Engineer: The target is the cnidarian form of uS17, a protein of the small ribosomal subunit. Its site combines strands and loops bearing hydrophobic and basic side chains.

Target sequence: MSIKESKMAQFLGTVIGTKMDKTAKVLVTRMVLHPVIKKYWNKRKVYFAHDEENECTRGDLVRIKECRPLSKMKSFHVEEIVEKAQKVVDPETGEVKIQDNRE

Starting minibinder, 90 residues: SDDETIASYKEMRRLIWEELNRVSPRERRRKTRQIIPYLRDELEDIEDEYREVHPEPEGTPDGRYRRKLREMIRLMREILREFEEDLANQ

Structure prediction before any mutation:
Amino acid sequence: MSIKESKMAQFLGTVIGTKMDKTAKVLVTRMVLHPVIKKYWNKRKVYFAHDEENECTRGDLVRIKECRPLSKMKSFHVEEIVEKAQKVVDPETGEVKIQDNRE
Amino acid sequence: SDDETIASYKEMRRLIWEELNRVSPRERRRKTRQIIPYLRDELEDIEDEYREVHPEPEGTPDGRYRRKLREMIRLMREILREFEEDLANQ
């Protein structure tokens, strides 16, 4: 029997921080229909997503999926790293720059 | 970019007021009641984020993110108050 009632939320977002062990901070920006203005409006939210293997780096484009709560603040996990951040080294200074995957 | 979030909130405020001033008094009350929980939910999300990212600031070179969140909170509280007061005065 096929059931299409699963309502687990999924979002695409950009990793903005990984300082917490096994946790990625993921910025998700969605366009939602504003209930009064009736225009699509950017709604931003940061999710703390579980990253068991510490695979995420700042700038990665990831898909996060709702899961059973791991803690009060973690109800999402990193389902997939869709696109790894690209690192560009400034040849004059040696500074590492991360190319944002979301343009 | 995240730089434009403050401007986006100000534009939302302007557009909401334009709509409320355009419609009948009955519709104004209905729409104001609809707006308040929407804004309250957004404010709570920003406040939650601020509380959770706070452990990061030990000498981080970029306090701009935290300052931006505080500015967002201040603005959204002001906006929410405006509409709550408007509803009470209707």

Analyst: All structures and binding effects here come from predictions of the complex, not from measurements. Each design is compared with the template, the best binder so far.

Engineer: What do S8F in helix 1 and E56D in a loop do?

Analyst: They are predicted to weaken binding. S8 hydrogen-bonds to target W41, and E56 grazes target K19. Phenylalanine cannot make that hydrogen bond, but the new complex is too uncertain to interpret, and neither edit is isolated.

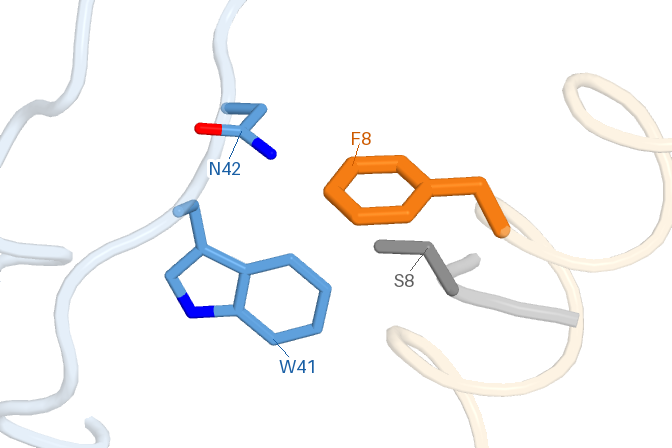
S8F beside target W41 and N42, with the old side chain gray, the new one orange and target residues blue. Dashes in these pictures mark polar contacts in a single prediction; the discussion ignores those that don't recur across predictions.

Engineer: And E49M, in helix 2?

Analyst: It scores level with the template. Glutamate pairs with target R44 and touches V46; methionine meets target I16 and L27 in a shifted pose. New salt bridges from binder D41 to target K43 and K45 may offset the lost one. Ties leave the template unchanged.

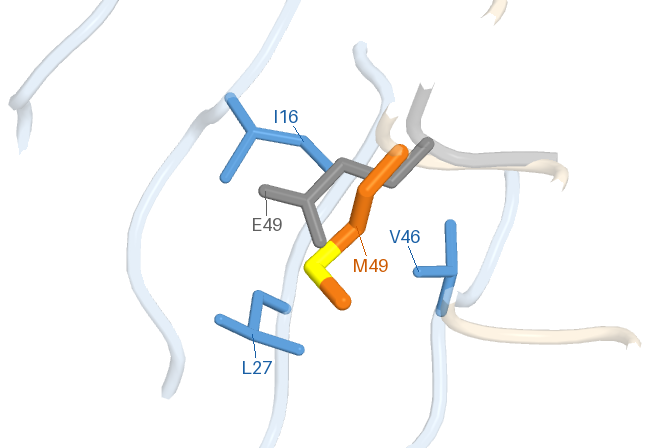
E49M with target I16, L27 and V46, the old binder overlaid on the new pose.

Engineer: What about S8A with the loop edit T60S?

Analyst: Predicted binding holds steady. Alanine only brushes target W41, suggesting that serine's hydrogen bond is dispensable. Neither residue at binder position 60 makes lasting contact.

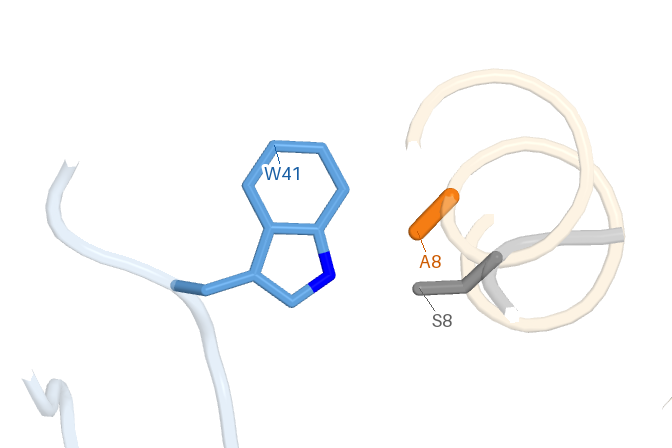
S8A beside target W41.

Engineer: E52L and V53L, where helix 2 ends?

Analyst: The design ties. Binder position 52 still lies against target F48 and M73, while L53 rests more fully on target K25 than valine does. The added hydrophobic surface brings no evident benefit.

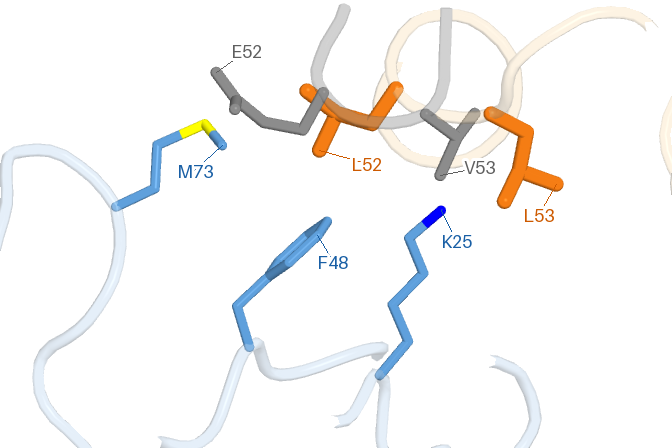
E52L and V53L with target K25, F48 and M73.

Engineer: How does Y38W in helix 2 fare?

Analyst: It scores about the same. Either ring covers target H34 and P35, so the larger one finds no new partner, while binder S8 and E11 lose their contacts with target W41.

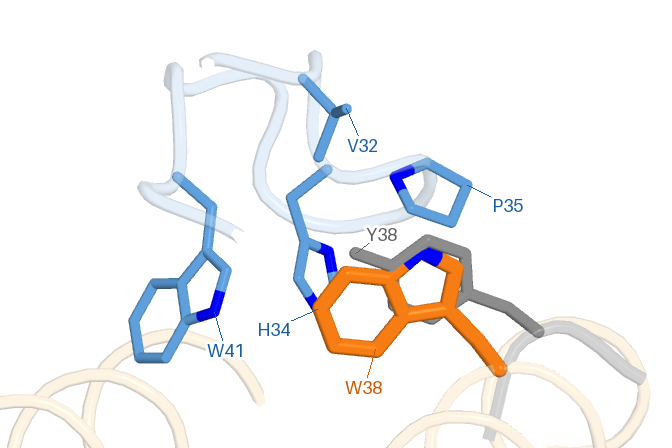
Y38W with target V32, H34, P35 and W41.

Engineer: E11N and I16V, both in helix 1?

Analyst: Predicted binding is essentially unchanged. N11 lets go of target W41, and V16 keeps target I37 but loses H34. The pose shifts, bringing binder Y9 onto target W41, which may compensate as binder S8 and L15 lose that ring.

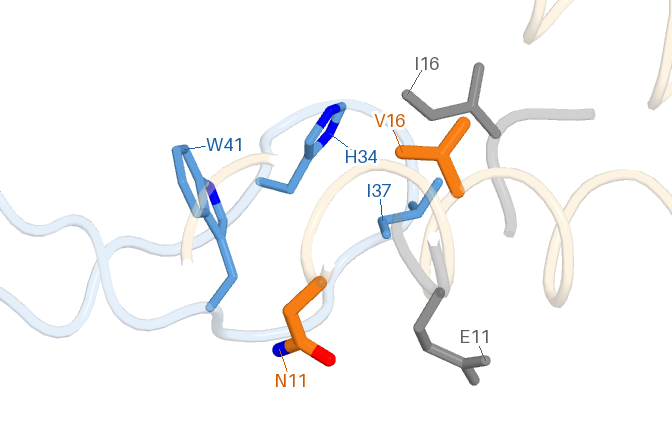
I16V and E11N with target H34, I37 and W41.

Engineer: What about I16L with K31R in helix 2?

Analyst: This matches the template. Leucine trades target H34 for V36 while retaining I37, and arginine leans on target V36 as lysine does. Both edits preserve side-chain character. Helix 3 gains contacts with target R58 and R102, without evident reward.

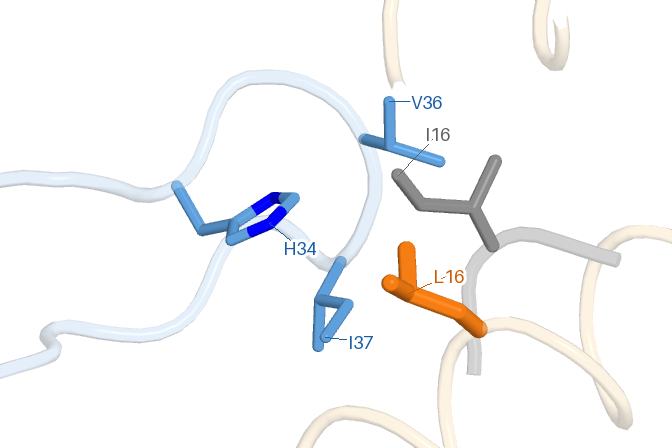
I16L with target H34, V36 and I37.

Engineer: M12Y in helix 1 with D45I in helix 2?

Analyst: The pair scores even with the template. Tyrosine keeps methionine's partners, target H34 and W41, and adds a hydrogen bond to H34. Isoleucine exchanges a salt bridge to target K45 for packing against R44 and V46. The pose moves, and gains and losses may cancel.

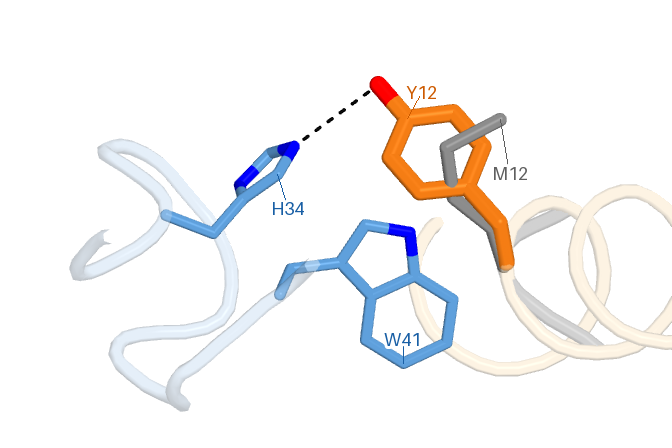
M12Y with target H34 and W41, the old binder overlaid on the new pose.

Engineer: And E42D, in helix 2?

Analyst: No real change is predicted. The shorter acid still reaches target K43 and keeps the salt bridge.

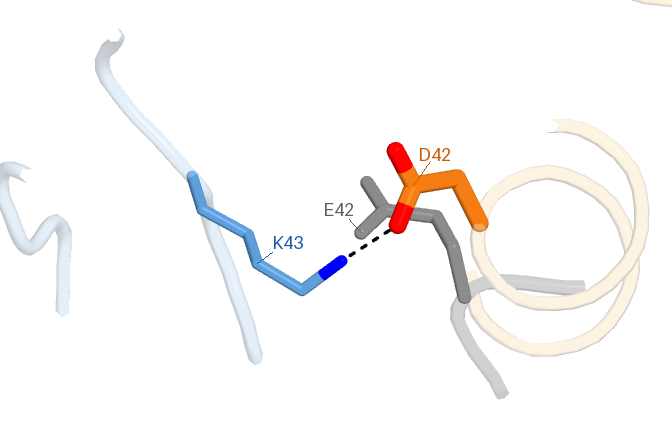
E42D beside target K43.

Engineer: E19M in helix 1 with I35V in helix 2?

Analyst: The design scores level. Both positions touch target V36 before and after, so that spot seems to tolerate the lost charge and the smaller branched residue.

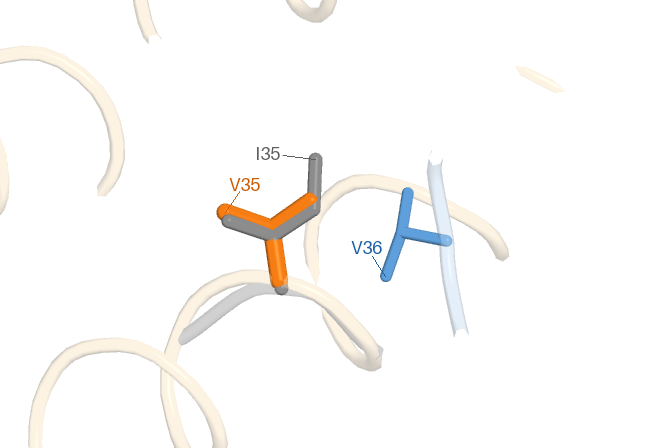
I35V beside target V36, the old binder overlaid on the new pose.

Engineer: L15Y in helix 1 with I35W?

Analyst: These are predicted to weaken binding greatly. In the template, L15 sits against target I37 and W41, and I35 against target V36. Bulky rings may crowd this hydrophobic patch, though no reliable pose emerges to show it.

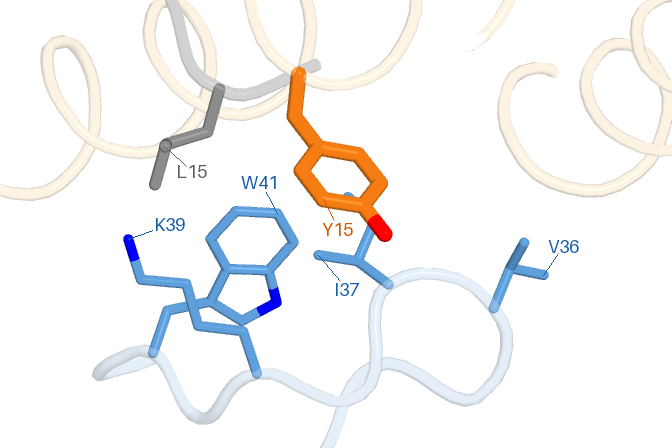
L15Y with target V36, I37, K39 and W41.

Engineer: And E11M with I35W?

Analyst: It scores far below the template. E11 and I35 originally touch target W41 and V36 respectively; their replacements cannot be placed with confidence. Both steep drops share I35W, making excess bulk there the likely cause, although that edit never appears alone.

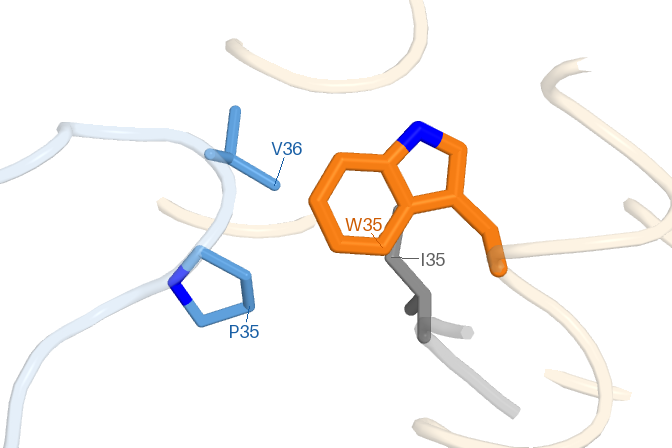
I35W with target P35 and V36.

Engineer: What does H54D, in the loop after helix 2, do?

Analyst: It is predicted to strengthen binding, and this design becomes the template. Histidine has no stable partner, whereas aspartate lies against target K19 and forms a salt bridge with R58. An acid plausibly suits these basic neighbours. The pose also shifts, pairing binder E52 with target K25.

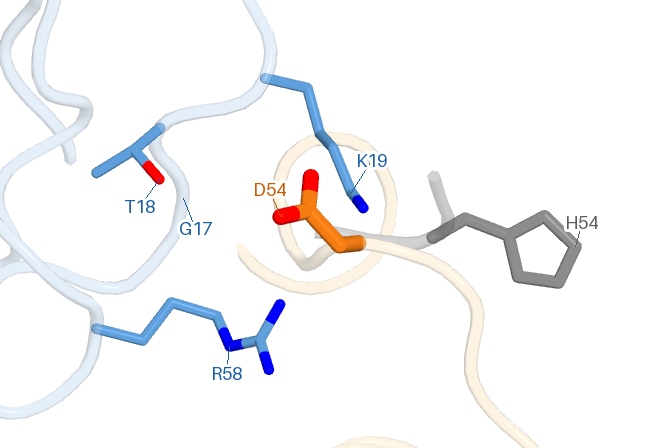
H54D with target G17, T18, K19 and R58, the old binder overlaid on the new pose.

Engineer: Y65F, in helix 3?

Analyst: That scores below the template and is dropped. The ring still touches target R102, but without its hydroxyl the hydrogen bond to target R44 disappears. Binder D54 also loses its bridge to target R58, and either loss could matter.

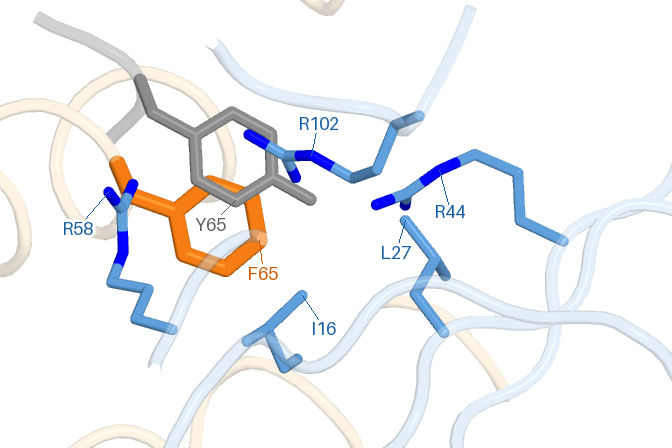
Y65F with target I16, L27, R44, R58 and R102.

Engineer: How about I16A with E42M?

Analyst: The design scores above the template and replaces it. Binder position 16 moves from target H34 to I37. At binder position 42, a salt bridge with target K43 gives way to packing, perhaps along lysine's hydrocarbon stem. Binder D45 also settles against target K45. Neither edit can be credited alone.

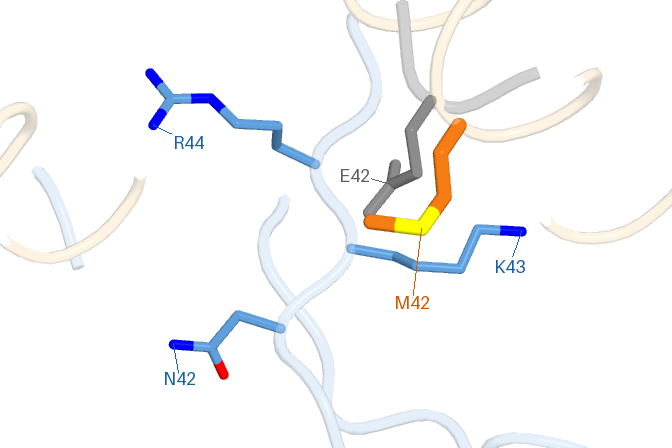
E42M with target N42, K43 and R44.

Engineer: E52Q with D62N in helix 3?

Analyst: Together they are predicted to strengthen binding, and both join the template. Q52 replaces a salt bridge to target K25 with hydrogen bonds, including one through backbone, and touches target V46 as well as F48. N62 likewise turns a salt bridge with target R58 into a hydrogen bond. Neutral amides may be cheaper to bury than acids, though the two effects cannot be separated.

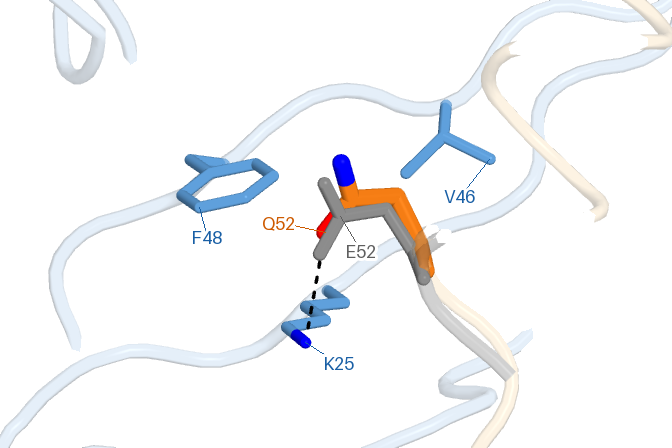
E52Q with target K25, V46 and F48.

Engineer: And M12Q with Y38M?

Analyst: They score about even, so the template stays. Q12 keeps target W41 but loses H34, while M38 retains tyrosine's partners, target H34 and P35, and adds W41. Packing seems merely redistributed.

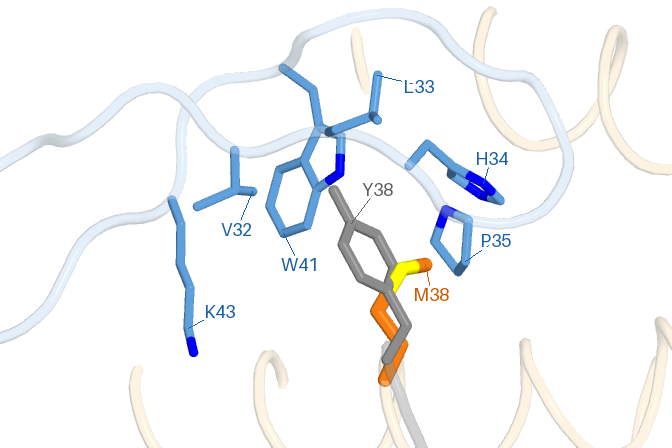
Y38M with target V32, L33, H34, P35, W41 and K43.

Engineer: Which design is best overall?

Analyst: The one carrying I16A, E42M, E52Q, H54D and D62N. It scores far above the start, with a confidently predicted interface.

Its sequence: SDDETIASYKEMRRLAWEELNRVSPRERRRKTRQIIPYLRDMLEDIEDEYRQVDPEPEGTPNGRYRRKLREMIRLMREILREFEEDLANQ

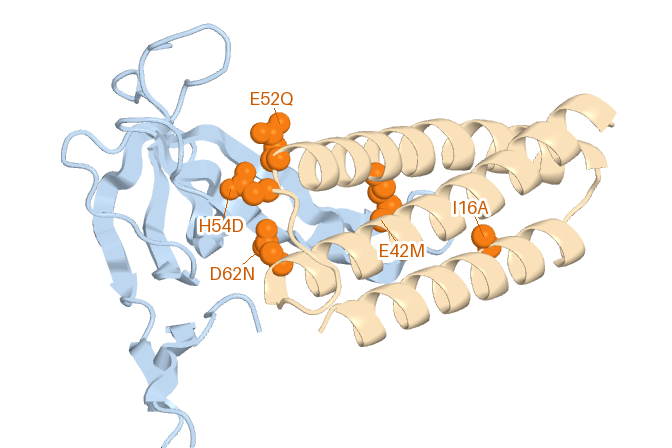
The whole final complex, with the target pale blue, the binder pale orange and side chains that differ from the start as orange spheres.

Engineer: So what does this target want from a binder?

Analyst: The predictions favor hydrophobic cover for target H34, P35, V36, I37 and W41, supplied by binder M12, L15, A16, I35 and Y38. Binder positions 12, 16 and 38 accept varied side chains. Position 35 tolerates isoleucine or valine, but tryptophan there looks best avoided. Large rings at binder positions 8 and 15 are suspect, though seen only in paired edits.

Along the basic surface, the predictions favor aspartate at binder position 54, near target K19 and R58, and tyrosine over phenylalanine at 65. Binder D45 and E49 keep salt bridges to target K45 and R44. Yet not every positive charge calls for an acid: the favored binder has methionine at 42, alongside alanine at 16, and hydrogen-bonding amides together at 52 and 62.